# Editing a nanobody against a cyanobacterial DUF4926 protein

The starting design was a nanobody modelled against a DUF4926 domain-containing protein from Cyanophyceae. All the structures and binding outcomes here came from computation, and none was measured.

Target: MNETIKLLDVVALTEDLPEVNLYRGQVGTIVEILAGGKAFEVEFCDPSGRTYESLGLQPEQFIVLYFAPVSRAYSSFQVNEPR

Starting nanobody: QVQLVESGGGLVQAGGSLRLSCTASGRTFGIAYMAWFRQAPGKEREFLATVNWSTGRPYYMDSVKGRFTISRDKGKNTVYLQMDSLKPEDTAVYYCTALNAANGYQYYWGQGTQVTVSS

A model of the two together, with the target as the first chain:
């Protein structure tokens, strides 16, 4: 299991998936961990909170988004701490 | 901004049940999920369950599946957690959270409610 990817993490696509009308930069939410942590069910919602697409994605297809600042004490060695 | 208020916590004997409630107020337009987490003393906060706000579909951690049930009432802007077959290891502060898609996919957190399960 990838410890940096958790349920309810907010993610953005890093690649286009035109077959399902999804494109790099679109934002979704992890709602299930699949295949023993090798894949994740991601749901995509519009600004009203309505889900418009859901599919299983591999970790290479998205990046976890962080909104809170990182701790200064932690930054002395690793500014980009995974998870 | 979204304000979340949890209620329903308390002391219960092992094998018992509790129903937690969390009501959202303020700028509730755009809520996509509401969820329950808990944090026991000395442990990291852990996810328990979430409900998709628009569809009502629930998702659970395996550790609580079959014992806990999440549900929502959109008309009351309220999410519930029914906790059955409680064990002493369920003792924790239980937190409600809401993900608001209209506000940059930000999570809002309640102050938590204490649940204590005695053996």
């Amino acid at each position: 299991m990838n410890e940096t990817i958790k349920l309810l993490d907010v993610v953005a696509l890093t690649e286009d998936l035109p077959e399902v009308n999804l494109y790099r930069g679109q934002v979704g939410t992890i709602v299930e961990i699949l295949a023993g942590g090798k894949a994740f069910e991601v749901e995509f919602c519009d600004p009203s909170g309505r889900t418009y697409e859901s599919l299983g994605l591999q970790p290479e297809q998205f990046i976890v988004l962080y909104f809170a600042p990182v701790s200064r004490a932690y930054s002395s060695f690793q500014v980009n701490e995974p998870r | 901004q979204v304000q979340l208020v949890e209620s329903g916590g308390g002391l219960v004997q092992a094998g018992g049940s509790l129903r937690l409630s969390c009501t959202a107020s303020g700028r509730t337009f755009g809520i996509a999920y509401m969820a329950w987490f808990r944090q026991a003393p000395g442990k990291e906060r852990e996810f328990l369950a979430t409900v998709n706000w628009s569809t009502g579909r629930p998702y659970y951690m395996d550790s609580v599946k079959g014992r806990f049930t999440i549900s929502r009432d959109k008309g009351k802007n309220t999410v519930y957690l029914q906790m059955d077959s409680l064990k002493p290891e369920d003792t924790a502060v239980y937190y409600c959270t809401a993900l608001n898609a209209a506000n940059g996919y930000q999570y809002y957190w309640g102050q938590g409610t204490q649940v204590t399960v005695s053996s």

Residues are numbered sequentially along each chain, not by an antibody scheme.

The nanobody sat across several target strands and the loop from Asp46 to Thr51. Its framework residues Phe37, Phe47 and Met61 covered the target's Leu7 and Leu8. Tyr33 in CDR1, with Asn52 and Tyr59 in CDR2, hydrogen-bonded to the target's Glu43, while CDR3 reached the target's Leu8, Val10, Val27 and Pro47.

Each trial edited the best nanobody so far, called the reference, and was compared with it.

## Trial 1: glycine 30 to histidine, alanine 35 to leucine

In CDR1, Gly30 grazed the target's Pro47, Ser48 and Gly49, and Ala35 brushed its Leu8. Predicted affinity decreased sharply, and the starting design remained the reference. The variant had no reliable pose. Both edits added bulk near the target, so crowding at either position was plausible.

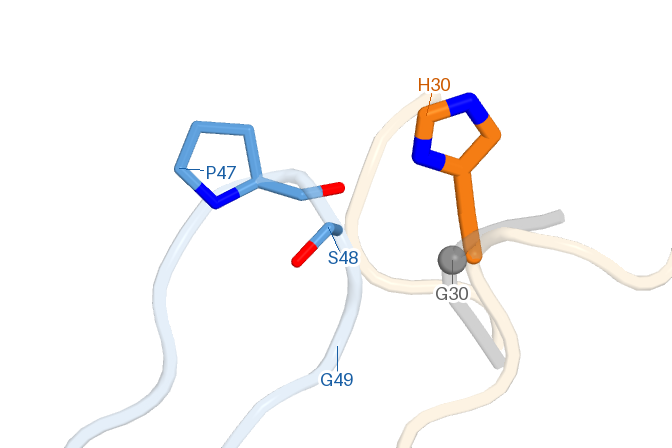
Glycine 30 to histidine beside Pro47, Ser48 and Gly49, with the old side chain in gray, the new one in orange and target residues in blue. Each close-up shows one of several predicted models, with close polar atoms joined by dashes; the text goes by what most predictions agree on, which may be fewer bonds.

## Trial 2: proline 58 to threonine

Pro58 in CDR2 made no lasting contact with the target. The variant ranked better and became the reference.

Thr58 stayed clear of the target too, but the nanobody's Ser54 gained a hydrogen bond to the backbone of the target's Thr51, and Tyr105 settled against the target's Cys45. Removing proline's rigid ring may have let CDR2 adjust its fit.

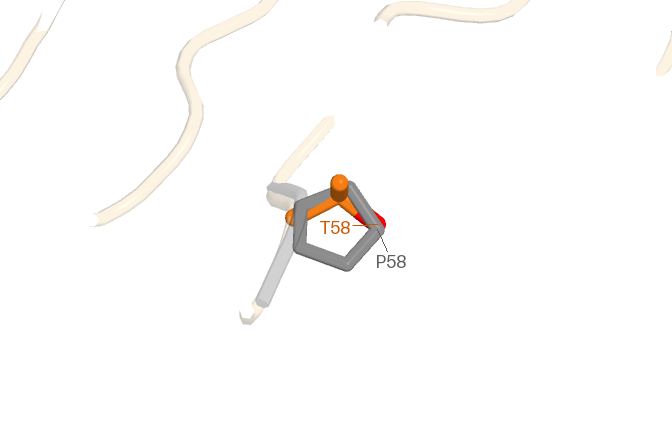
Proline 58 to threonine, with no target residue near enough to draw.

## Trial 3: glutamine 106 to asparagine, tyrosine 107 to phenylalanine

In CDR3, Gln106 skimmed the target's Phe67, while Tyr107 lay against the target's Leu8 and hydrogen-bonded to its backbone. The modelled interaction got weaker, and neither edit was kept.

Asn106 still skimmed Phe67. Phe107 kept the packing but, lacking a hydroxyl, lost the bond. That loss may have outweighed new contacts from the nanobody's Tyr33 to Leu8 and Arg57 to the target's Glu32, though neither edit was tested alone.

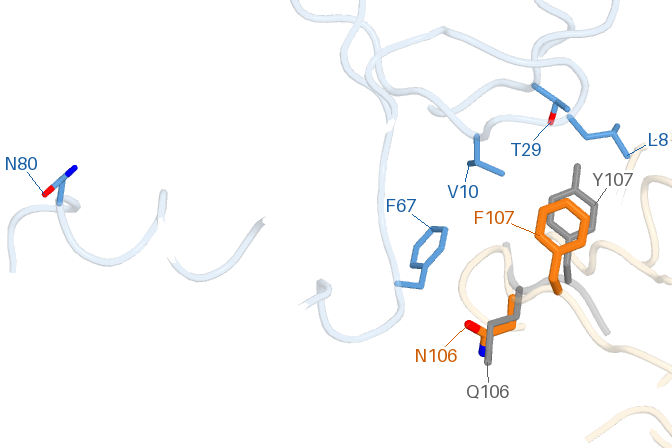
Tyrosine 107 to phenylalanine and glutamine 106 to asparagine, with the target's Leu8, Val10 and Phe67.

## Trial 4: tyrosine 105 to arginine, tyrosine 107 to phenylalanine

Tyr105 rested on the target's Val10, Val27 and Cys45 and hydrogen-bonded to the Cys45 backbone, while Tyr107 held Leu8. This pair was far inferior by the score and was dropped.

Arg105 reached both valines and Phe67 and bonded to the backbones of Val27 and Cys45. Phe107 touched Leu8 and Val10 without a hydrogen bond, and the nanobody's Ala102 lost its backbone bond to the target's Pro47. Placing a charge on a greasy patch may have been costly, but the edits could not be separated.

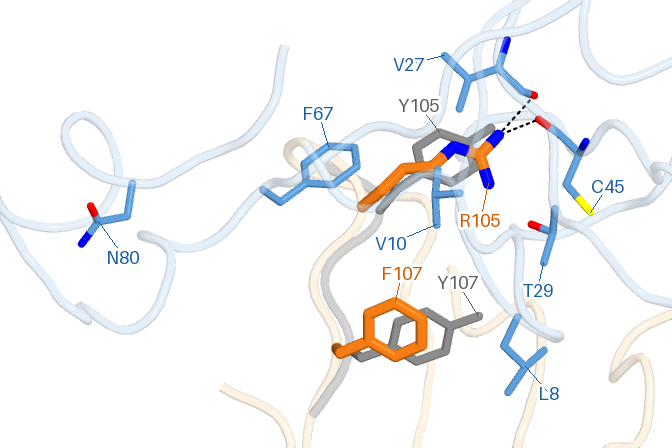
Tyrosine 105 to arginine and tyrosine 107 to phenylalanine, with the target's Leu8, Val10, Val27, Cys45 and Phe67.

## Trial 5: arginine 57 to lysine, asparagine 103 to leucine

Arg57 in CDR2 formed a salt bridge with the target's Glu43, and Asn103 in CDR3 had no stable partner on the target. Predicted affinity increased, and both edits entered the reference.

Lys57 only grazed Glu43, and Leu103 made no lasting contact. The contacts did not explain the gain or reveal which edit produced it.

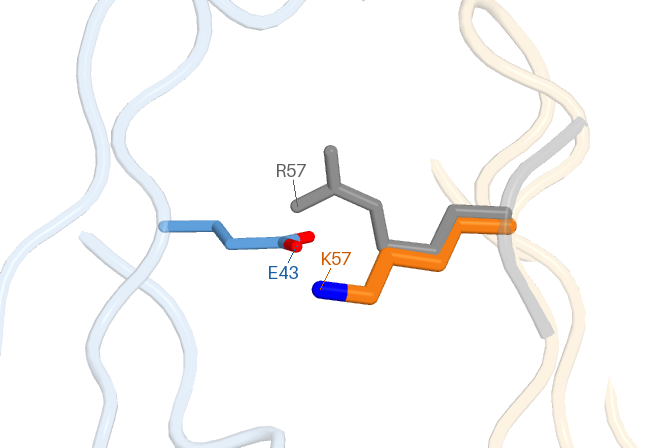
Arginine 57 to lysine near the target's Glu43.

## Trial 6: glycine 30 to valine, lysine 57 to alanine

Gly30 lightly touched the target's Pro47 to Gly49, as Lys57 did its Glu43. The variant ranked far worse and was discarded. No dependable pose emerged. A branched side chain might have crowded the target loop, although losing the lysine could also have mattered.

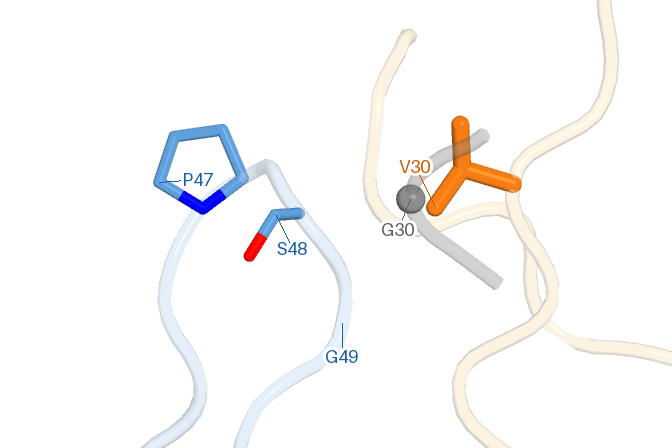
Glycine 30 to valine beside the target's Pro47, Ser48 and Gly49.

## Trial 7: tyrosine 105 to lysine

Tyr105 covered the target's Val10, Val27 and Cys45 and bonded to the Cys45 backbone. The edit was predicted to destabilize the complex, so tyrosine stayed.

Lys105 found no steady contact, and the nanobody's Ala102 again lost its bond to the target's Pro47. Together with the arginine variant, this suggested that the patch suited an aromatic ring better than a flexible, charged chain.

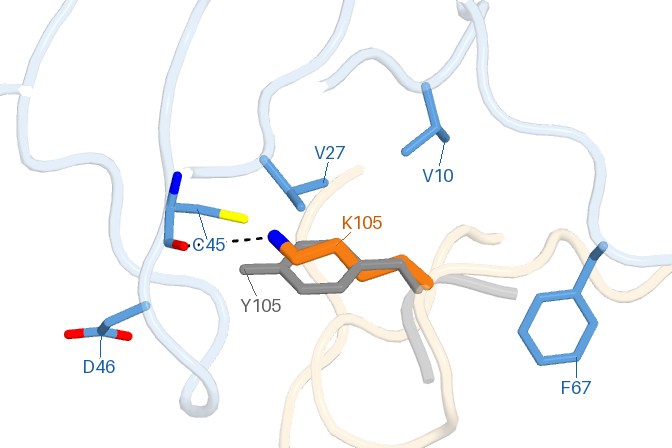
Tyrosine 105 to lysine, with the target's Val10, Val27, Cys45 and Phe67.

## Trial 8: asparagine 100 to isoleucine, tyrosine 108 to histidine

Neither CDR3 residue touched the target consistently. Predicted affinity was essentially unchanged, and the reference stood. The replacements also stayed off the target, which probably explained the tolerance, although the nanobody's Ala32 slipped away from the target's Gly49.

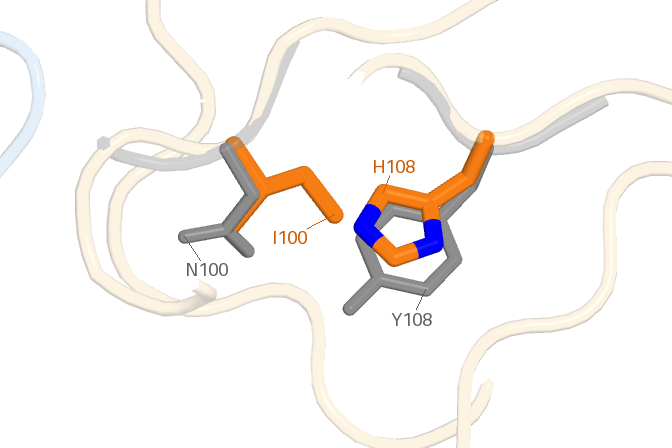
Asparagine 100 to isoleucine and tyrosine 108 to histidine, with no target residue within drawing range.

## Trial 9: serine 54 to threonine

Ser54 in CDR2 leaned on the target's Arg50 and hydrogen-bonded to the backbone of its Thr51. The variant was inferior by the score and was not kept.

Thr54 still touched Arg50 but bonded to the Gly49 backbone instead, and the nanobody's Tyr59 stopped packing against the target's Glu43. The added methyl group may have nudged CDR2 out of its preferred position.

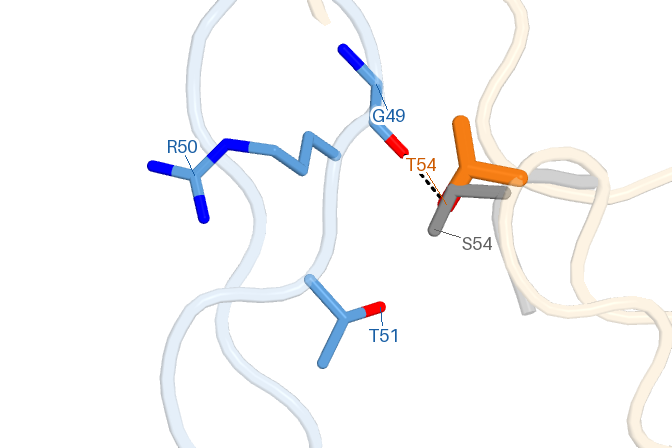
Serine 54 to threonine, with the target's Gly49, Arg50 and Thr51.

## Trial 10: tyrosine 33 to lysine

Tyr33 lay over the target's Thr29 and Val31 and hydrogen-bonded to its Glu43. The variant ranked about level with the reference, which was retained.

Lys33 made a hydrogen bond to Thr29 and a salt bridge with Glu43. The nanobody also gained contacts with the target's Cys45 and Val27, but lost Tyr59's packing on Glu43, Leu99's on Val10 and Ala102's bond to Pro47. The gains and losses apparently cancelled.

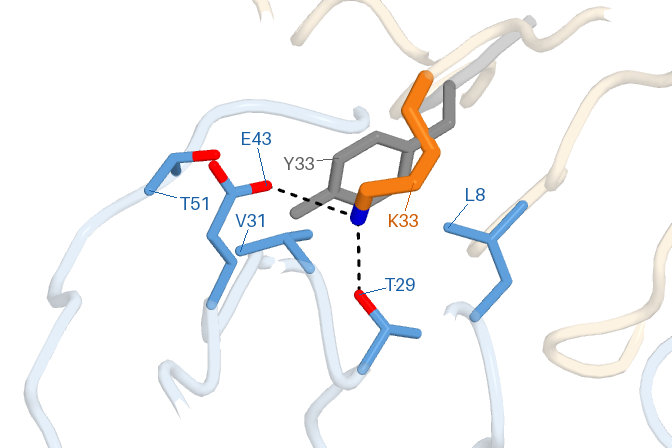
Tyrosine 33 to lysine, with the target's Thr29, Val31 and Glu43.

## Trial 11: asparagine 52 to leucine, tyrosine 107 to isoleucine

Asn52 hydrogen-bonded to the target's Glu43 and Thr51, and Tyr107 gripped its Leu8 through packing and a backbone bond. The modelled interaction got much weaker, and both edits were dropped. The variant could not be placed with confidence. Neither new side chain could form hydrogen bonds, so either edit might have removed an anchor.

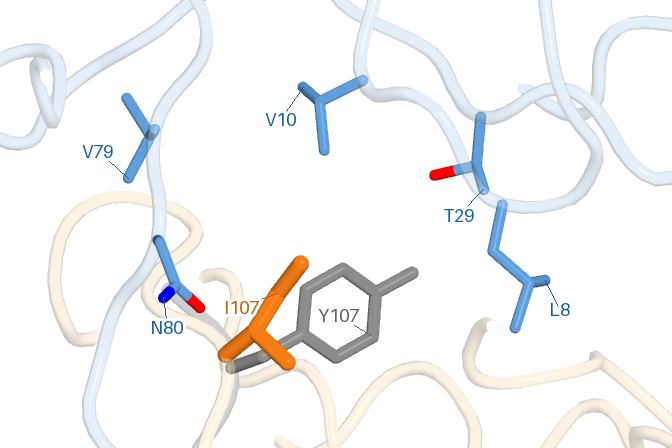
Tyrosine 107 to isoleucine, with the target's Leu8, Val10 and Thr29.

## Trial 12: serine 54 to proline, glycine 104 to arginine

Ser54 contacted the target's Arg50 and Thr51, while Gly104 in CDR3 brushed its Phe67. Predicted affinity decreased steeply, leaving the reference in place. The pose was uncertain. Proline lacked serine's hydroxyl and arginine added bulk and charge, and either could have spoiled the fit.

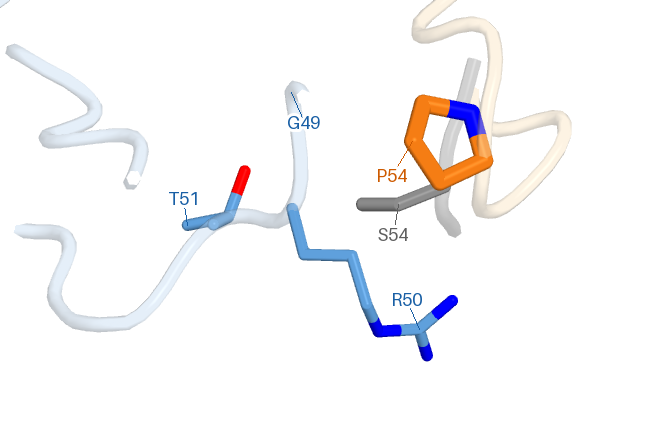
Serine 54 to proline, with the target's Gly49, Arg50 and Thr51.

## Trial 13: asparagine 100 to isoleucine

Asn100, which had no steady target contact, was now edited alone. The ranking hardly moved, and the edit was not adopted. Ile100 stayed off the target, and the nanobody's Ala32 again left the target's Gly49, suggesting that this contact contributed little.

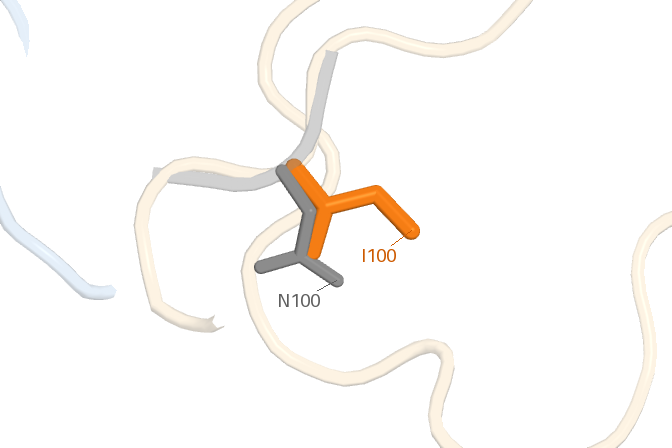
Asparagine 100 to isoleucine, with no target residue close enough to show.

## Trial 14: tyrosine 59 to phenylalanine

Tyr59 lay against the target's Val31, Glu32 and Glu43 and hydrogen-bonded to Glu43. The variant ranked worse, so tyrosine remained.

Phe59 kept the packing on Val31 and Glu43 but lost the Glu32 contact and the hydrogen bond. Since only the hydroxyl was removed, its bond to the carboxylate probably mattered.

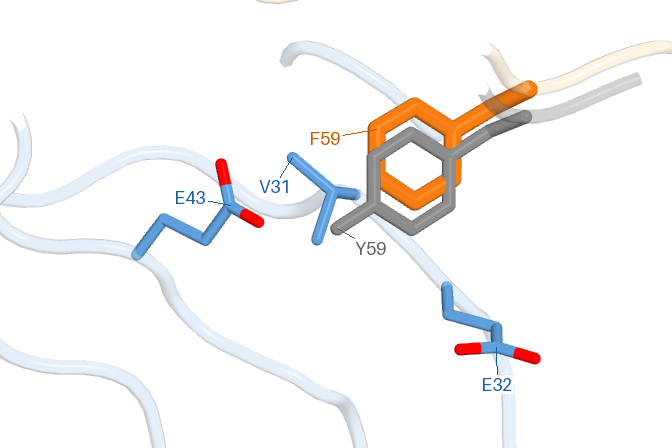
Tyrosine 59 to phenylalanine, with the target's Val31, Glu32 and Glu43.

## Trial 15: glycine 30 to asparagine

Gly30 sat just beside the target's Pro47, Ser48 and Gly49. The edit was predicted to destabilize the complex greatly and was rejected.

Asn30 touched Ser48 and bonded to the Pro47 backbone. However, the nanobody's Phe29 lost Ser48, Ala102 lost its own bond to Pro47, and Tyr59 lost the target's Glu32. A side chain here seemed to displace existing contacts, consistent with the histidine and valine variants.

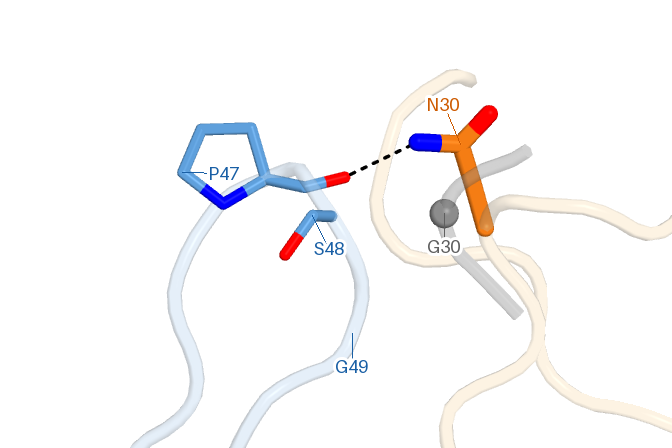
Glycine 30 to asparagine beside the target's Pro47, Ser48 and Gly49.

## Trial 16: asparagine 52 to aspartate, glycine 104 to asparagine

Asn52 bonded to the target's Glu43 and Thr51, and Gly104 grazed its Phe67. The pair was far inferior by the score, and the reference held.

There was no trustworthy pose. Aspartate, like leucine earlier, could not donate a side-chain hydrogen bond, and it might also have repelled Glu43. The loss of Gly104 could equally have been responsible.

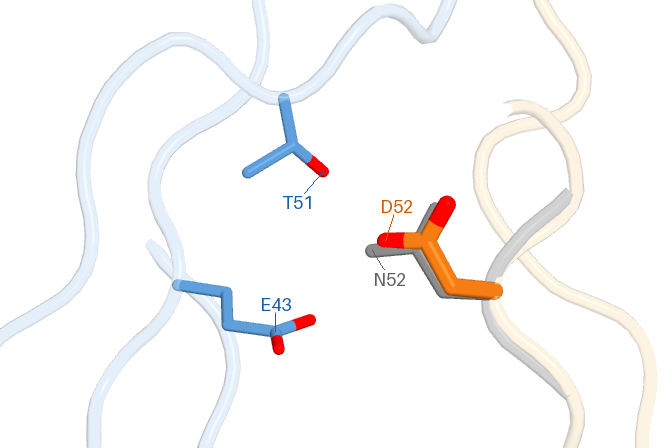
Asparagine 52 to aspartate, laid onto the earlier design's pose, with the target's Glu43 and Thr51.

## The final design

The best design came from trial 5 and carried arginine 57 to lysine, proline 58 to threonine and asparagine 103 to leucine. It ranked far better than the start, with moderate confidence in its predicted interface.

Final nanobody: QVQLVESGGGLVQAGGSLRLSCTASGRTFGIAYMAWFRQAPGKEREFLATVNWSTGKTYYMDSVKGRFTISRDKGKNTVYLQMDSLKPEDTAVYYCTALNAALGYQYYWGQGTQVTVSS

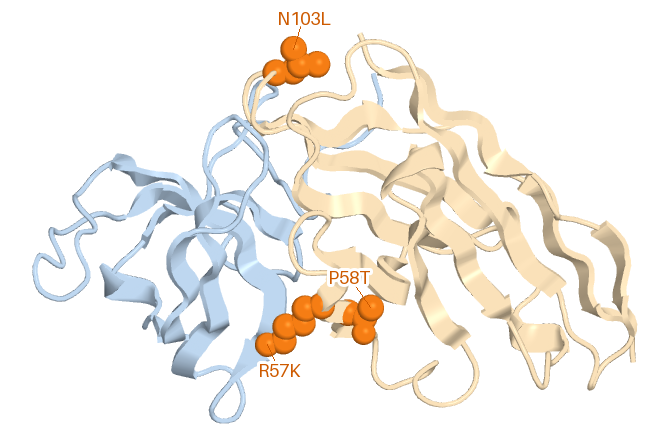
The final complex, with the target in pale blue, the nanobody in pale orange and the changed side chains as orange spheres.

## What this target wants

The predictions favored covering the target's hydrophobic Leu7, Leu8, Val10 and Val27 with the nanobody's Phe37, Phe47, Leu99, Tyr105 and Tyr107. Position 105 preferred tyrosine to a positive charge. Tyrosine also looked best at 107, though it was never replaced alone.

Around the target's Glu43, they favored hydrogen-bond donors: Tyr59, probably Asn52, and either tyrosine or lysine at 33. Against the Pro47 to Thr51 loop, they favored small residues, namely Gly30 and Ser54, and an intact backbone bond from Ala102. Just off the interface, threonine was preferred to proline at 58.

The changes to avoid, by these predictions, were adding a side chain at 30, enlarging 54, putting a positive charge at 105 and removing the hydroxyl at 59. Replacing Gly104 also looked risky, though that evidence came only from paired edits.